The starting design was a 91-residue helical minibinder, modelled with two of its helices lying against an ANTAR domain-containing protein from Nocardiaceae. All the structures and effects described here are predictions, and none was tested in an experiment.

Target: MTDNPAAELVTRTTIDRAVGVLIALRGCSPEDAFAELAAHSFRFDVSLVQSARSIVAAARGMDSANGVAGAAMTSAQQDWGSLLADRRDPFGHVA

Starting binder: SPRRRLDRAAEVLAFTIDRLERGNIGAADELPRIADLIDDIAATMPPSTRTTTLTRLADRLRRAAREARTDPDGAIAELKSIHDELAEAIR

The two are predicted to dock like this:
Amino acid sequence: MTDNPAAELVTRTTIDRAVGVLIALRGCSPEDAFAELAAHSFRFDVSLVQSARSIVAAARGMDSANGVAGAAMTSAQQDWGSLLADRRDPFGHVA
Amino acid sequence: SPRRRLDRAAEVLAFTIDRLERGNIGAADELPRIADLIDDIAATMPPSTRTTTLTRLADRLRRAAREARTDPDGAIAELKSIHDELAEAIR
């Protein structure tokens, strides 16, 4: 909420981390990364914050995480799971 | 639902404004996308004063996007006003 500066900072940090993950995964601009995060939120009807938390958790190799709804983890794996797996183990996929 | 989809649009707008306030002028690229989404949502709703308000807010978003590079402070002020009006329209 805008009335809680500490919560706003944590939320802003989470969005920035998710944008960074998408930049690394896609090699895209920060603007395109944010747009992809927003599009995921719209398509799966998960909040932007939940979408951001879910890709960060997925990038850490997690199947679940505190503060991340199961539906958001599922949608993140659907959109980004293969891309994350390829980045984590490129030799396993090219060999 | 239209209400939840509008809540998502308002959330994305709020974080777009935050990114603009931090000097990321490229964040303005999201504004036409938010405007298109609001128009799409309004098109799924029965015509009313609310849908007219939403369509006008979408047009104002597009205008603010065009002005963001030449008048970022003015665009940010307008976007905050649009966000408040959007939140009111959702209620």

The binder's first helix made most of the contacts. Its V12 and F15 covered a hydrophobic patch around target F34, F42 and L48, flanked by salt bridges to target D45 at one end and R12 and D16 at the other. The second helix lay alongside, contributing E30 and L37.

The first mutant, R4W+A9I, changed an arginine paired with target D45 and an alanine grazing target F42. It was predicted to bind much more weakly. No reliable pose emerged, perhaps because a salt bridge had been traded for bulk.

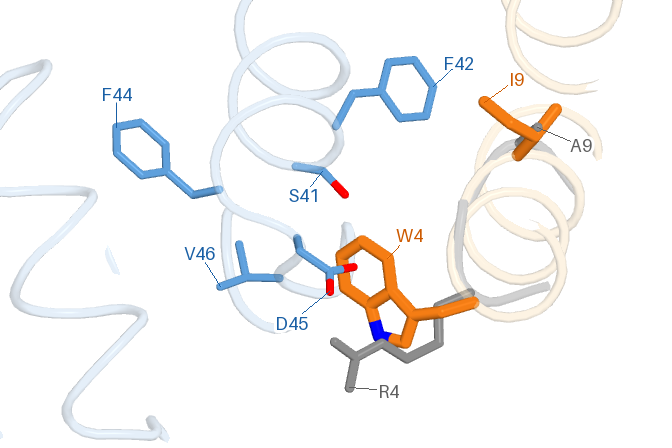
R4W+A9I overlaid on the earlier pose near target F42 and D45, with old side chains gray, new ones orange and target residues blue. Here and below, any dashes link polar atoms that lie close in one sampled model; the text follows the consensus of the predictions, so the two can differ.

In R8→D+T16→V, the threonine had only brushed target F34, while the arginine had lain against target F42, V46 and S47 and paired with D45. The calculation strongly disfavored the mutant and could not place it confidently. An aspartate would plausibly repel target D45.

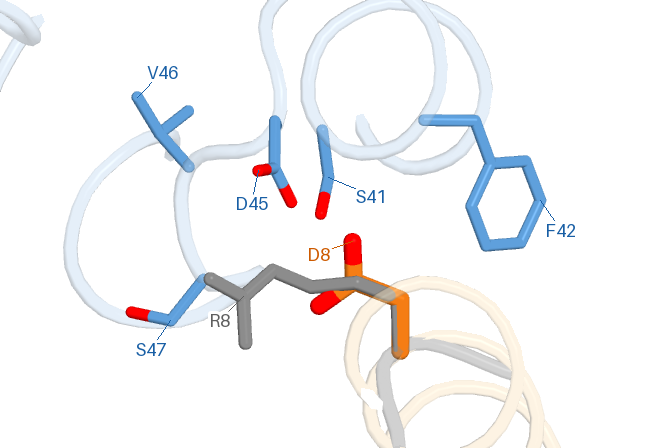
R8→D overlaid on the earlier pose beside target F42, D45 and V46.

R8→A+R22→K replaced that arginine again, along with one that rested on target R12 and paired with D16. This was expected to hurt badly. The pose was uncertain, possibly because alanine cannot reach across the target's D45–S47 loop.

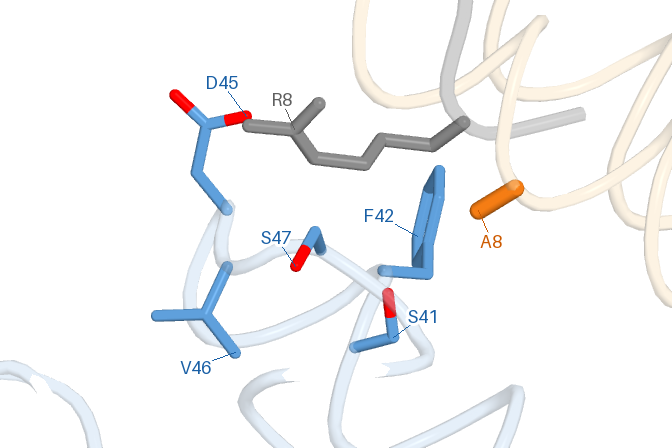
R8→A beside target D45, V46 and S47.

Next, R19→Y+E30→V altered a salt bridge to target D16 and a contact with target F34 and A35. Predicted binding was about the same. The tyrosine hydrogen-bonded to target D16 and lay against I15 and F34, perhaps offsetting the lost charge, while valine kept the glutamate's partners. Neither edit was carried forward.

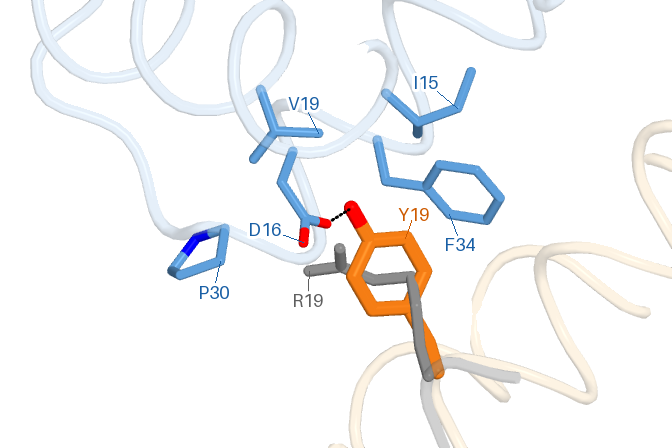
R19→Y among target I15, D16 and F34.

On the second helix, R33→N+L37→M changed an arginine skimming target D32 and A35 and a leucine resting on target F42. A much weaker binder was expected. Asparagine still grazed target A35 and methionine still met F42, so the contacts do not explain the drop.

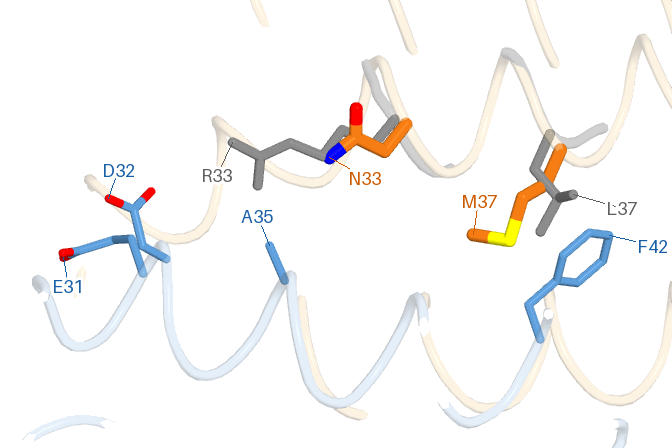
R33→N+L37→M facing target D32, A35 and F42.

R4→A+E30→A shortened a partner of target D45 and a residue covering target F34 and A35. The pair was heavily disfavored by the calculation. Both alanines hardly reached the target, suggesting that one or both lost contacts mattered.

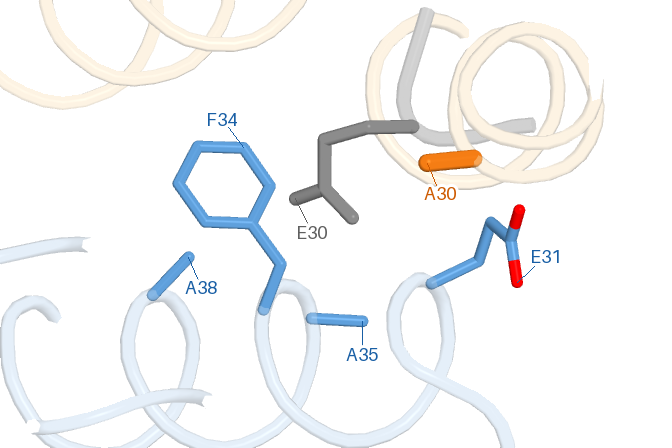
E30→A near target E31, F34 and A35.

E30→T+L37→H revisited the second helix's contacts with target F34, A35 and F42. It was predicted to bind more tightly and became the best design so far, passing both edits to subsequent mutants. Threonine touched target F34 and histidine F42, while binder R33 settled against target A39 and F42. The helix may have sat more snugly, though neither edit can be credited alone.

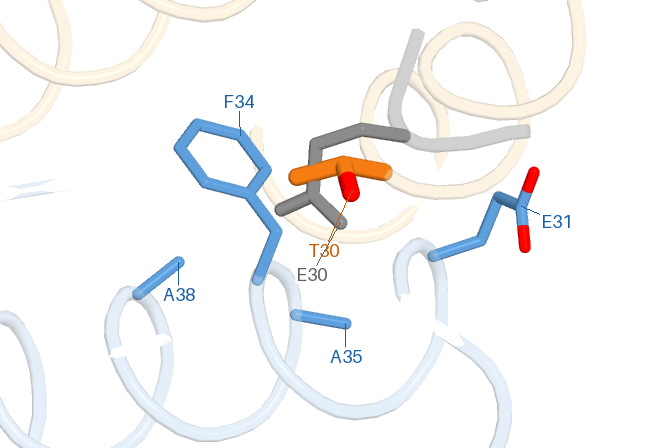
E30→T beside target F34, A35 and A38.

With R4→E+I34→R, the old side chains had engaged target D45 and F42, respectively. Predicted binding became far weaker, with no dependable pose. An acid facing target D45, or a charge replacing hydrophobic packing, could be responsible.

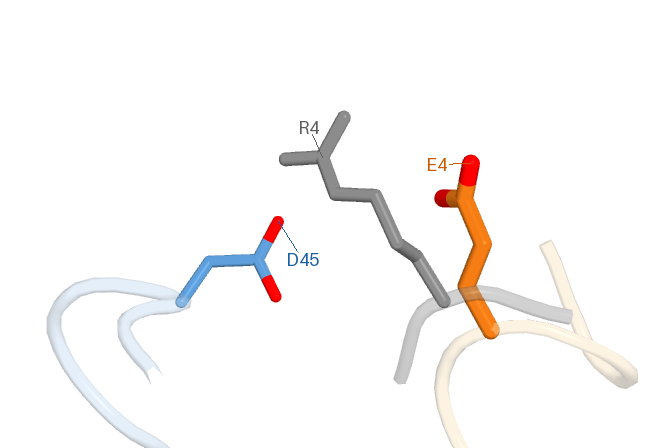
R4→E opposite target D45.

F15→Y+R22→Y changed the ring nestled among target T11, I15, F34, L48 and V49, plus an arginine paired with target D16. The edits were expected to hurt. Binder Y15 lost target F34, and binder Y22 hydrogen-bonded to target R12 but left D16. A hydroxyl may suit that greasy pocket poorly, or the missing salt bridge may have mattered.

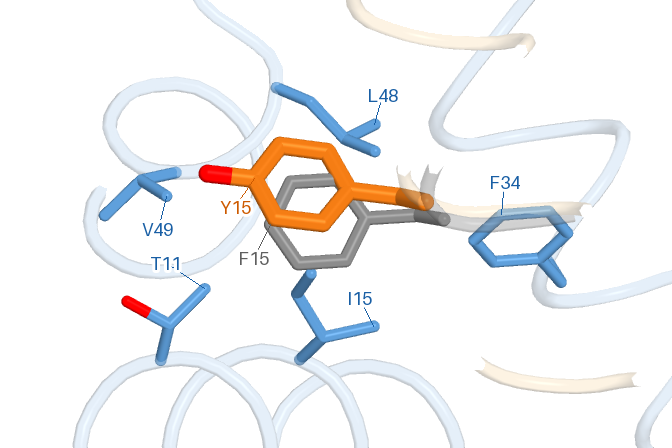
F15→Y among target T11, I15, F34, L48 and V49.

A9→W+A27→H enlarged two alanines that lightly touched target F42 and E31. The calculation disfavored this sharply and found no convincing pose. There may be too little room for a ring at one or both sites.

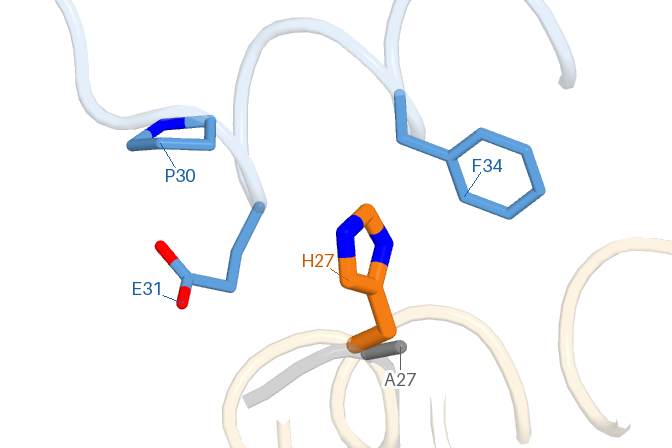
A27→H overlaid on the earlier pose near target P30, E31 and F34.

In E11→A+V12→I, the glutamate had hydrogen-bonded to the backbone of target L48, and the valine had sat among target A38, F42 and L48. The mutant was expected to be a far weaker binder. Alanine made no lasting contact and isoleucine lost target L48, so the hold on that residue probably suffered.

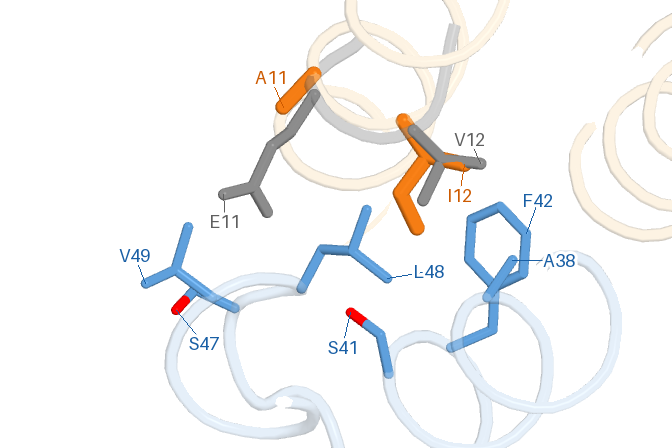
E11→A+V12→I near target A38, F42, S47 and L48.

V12→Y+R22→A replaced the same valine and the arginine spanning target R12 and D16. Much weaker binding was predicted, and the placement was unclear. Tyrosine may have overfilled the valine's space, and alanine could form no salt bridge.

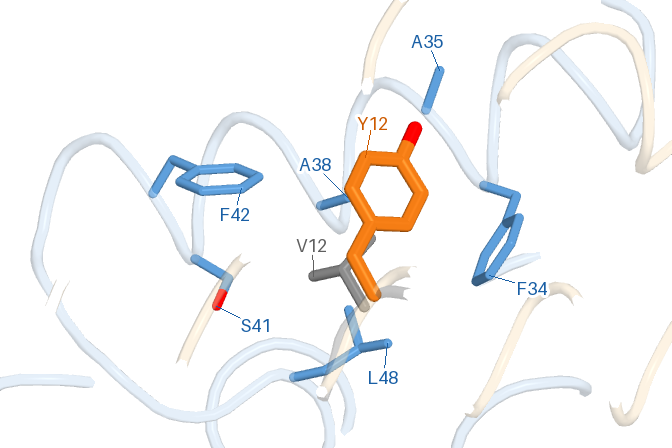
V12→Y among target F34, A38, F42 and L48.

R19→E+R22→E reversed both charges paired with target D16. This was expected to hurt greatly. Both glutamates paired with target R12, which lost its bridge to binder D18, and binder E19 sat near target D16. The new attractions apparently came at the price of an old one and added repulsion.

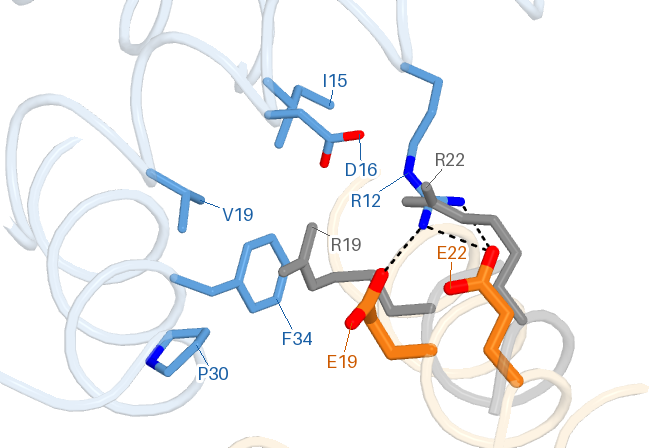
R19→E+R22→E facing target R12 and D16.

R8→P+R19→A replaced the arginine lining the target's D45–S47 loop and the one touching target D16 and F34. The calculation disfavored it. Proline kept only target F42, and alanine had no stable partner. Binder R5 picked up a salt bridge to target D45, which may have cushioned the loss.

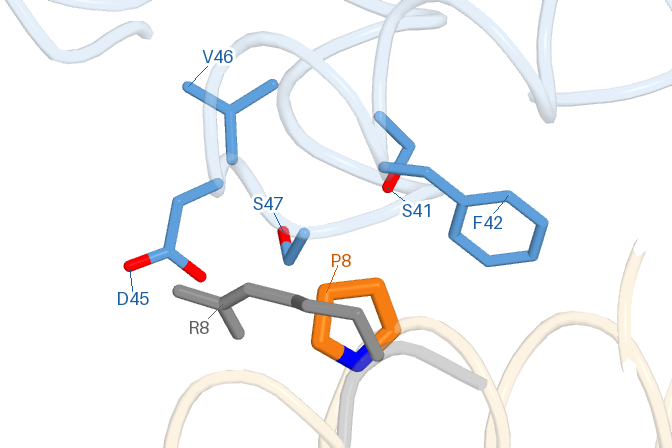
R8→P beside target F42, D45 and S47.

Then T30→W+H37→W changed the second-helix residues resting on target F34 and F42. A much weaker binder was predicted, without a trustworthy pose. Two tryptophans were perhaps more than this face could accommodate.

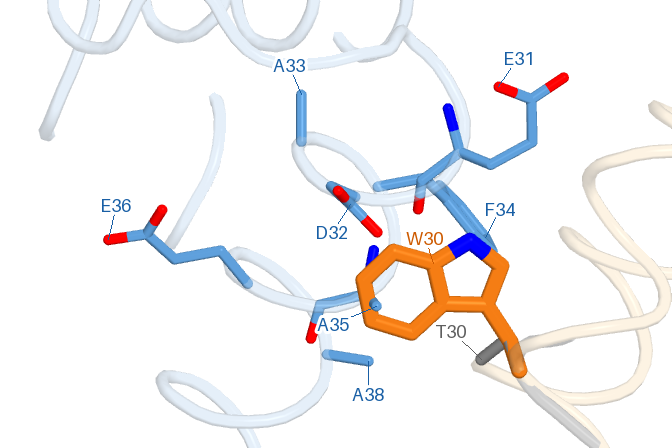
T30→W overlaid on the earlier pose near target E31, F34 and A35.

R5→H+V12→F altered an arginine grazing target D45 and the valine tucked against target A38, F42 and L48. It was strongly disfavored by the calculation, which settled on no clear arrangement. Crowding would fit all three larger replacements of binder V12, though each came with a second edit.

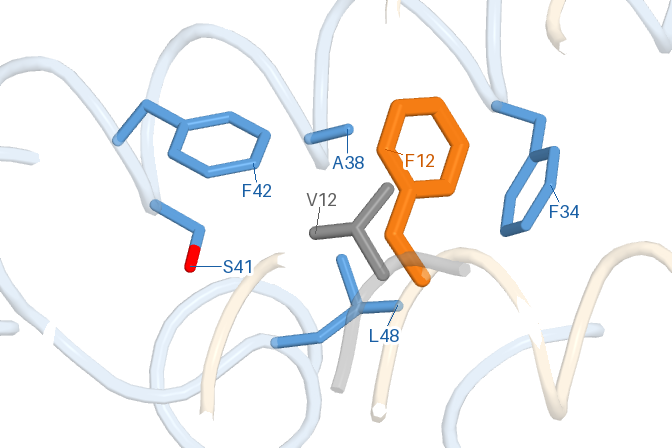
V12→F among target A38, F42 and L48.

R22→E+H37→F changed a partner of target R12 and D16 and the ring against target F42. The mutant was predicted to bind far more weakly. Phenylalanine kept target F42, while glutamate paired with target R12 instead of D16. Lost packing elsewhere, against target A39, L48 and V49, may have contributed.

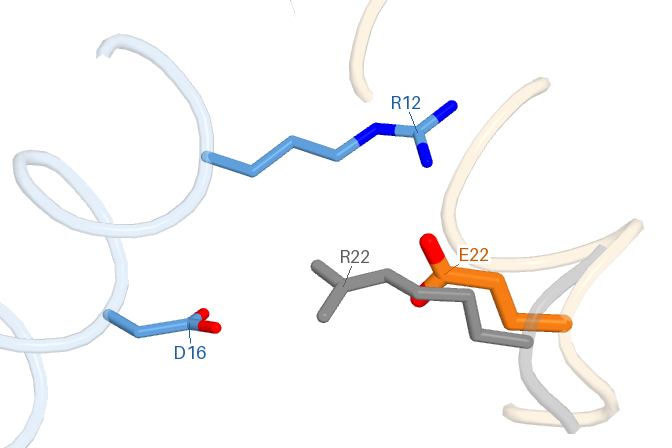
R22→E beside target R12 and D16.

In R5→F+R33→K, the first arginine had skimmed target D45 and the second had lain across target A39 and F42. Little change in binding was expected, and the edits were not kept. Phenylalanine leaned on target D45 and lysine moved to A35, suggesting some tolerance at these sites.

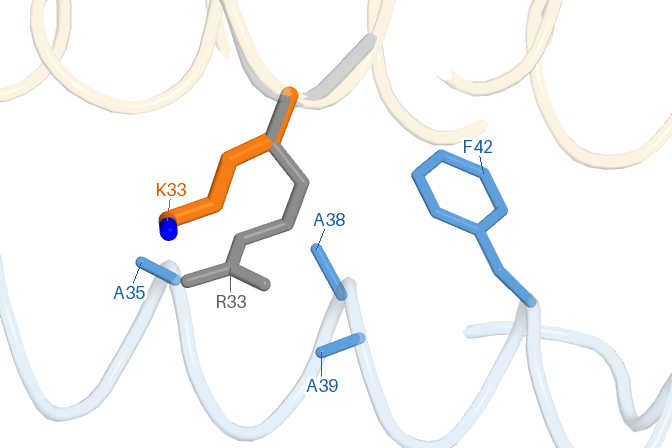
R33→K near target A35, A39 and F42.

R8→H+R19→Y replaced arginines that formed salt bridges to target D45 and D16. It was expected to be a stronger binder than the best design so far, and both edits were kept. Histidine preserved the packing against target F42 and the loop, hydrogen-bonding to both the backbone and side chain of target D45. Tyrosine met target I15 and F34 and hydrogen-bonded to D16. Binder E11 and N24 also gained hydrogen bonds, to the backbone of target V49 and to target E31. Rings that both pack and hydrogen-bond may suit these sites, but neither edit was tried alone.

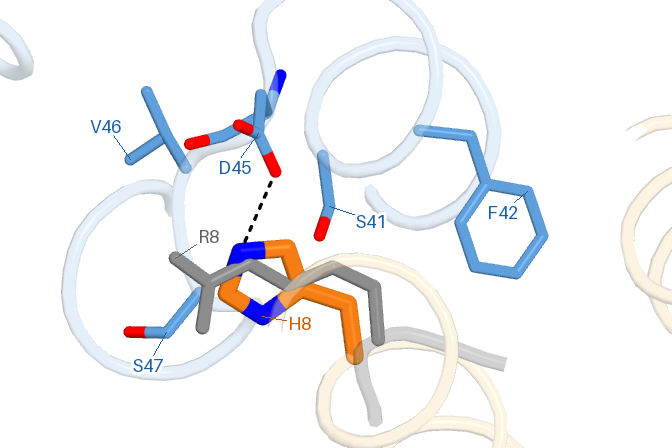
R8→H against target F42, D45, V46 and S47.

The overall best design carried R8→H+R19→Y+E30→T+L37→H and was predicted to bind much more tightly than the start, with a confidently modelled interface.

Final binder: SPRRRLDHAAEVLAFTIDYLERGNIGAADTLPRIADHIDDIAATMPPSTRTTTLTRLADRLRRAAREARTDPDGAIAELKSIHDELAEAIR

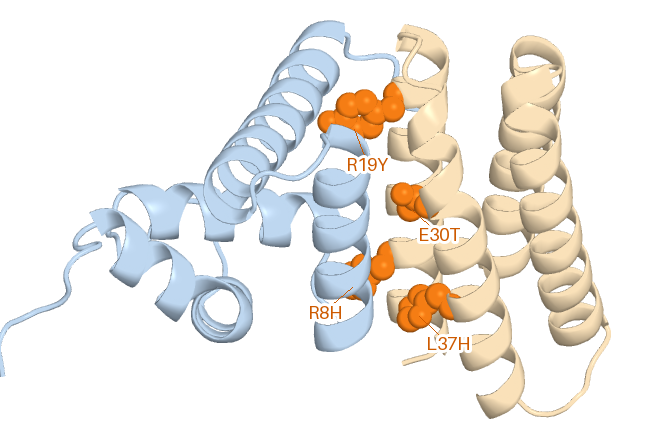
The final complex, with the target pale blue, the binder pale orange and side chains that differ from the start as orange spheres.

For this target, the predictions favor a hydrophobic center on the binder's first helix: a compact valine at 12 and a phenylalanine at 15. Beside it, they favor a residue at 8 that both packs and hydrogen-bonds along the target's D45–S47 loop, such as histidine, and a glutamate at 11 to reach the backbone of target L48 and V49. Tyrosine at 19 suits the spot where target I15 and F34 meet D16. At the ends, the preferred charges are complementary, with binder R4 facing target D45, binder D18 facing target R12 and binder R22 facing target D16. On the second helix, moderately sized T30, I34 and H37 cover the target's F34 and F42.

Because the edits came in pairs, the warnings are inferences. The predictions argue against acids at binder positions 4, 8, 19 and 22, added bulk at 9 and 12, paired tryptophans at 30 and 37, and trimming the long polar contacts to alanine.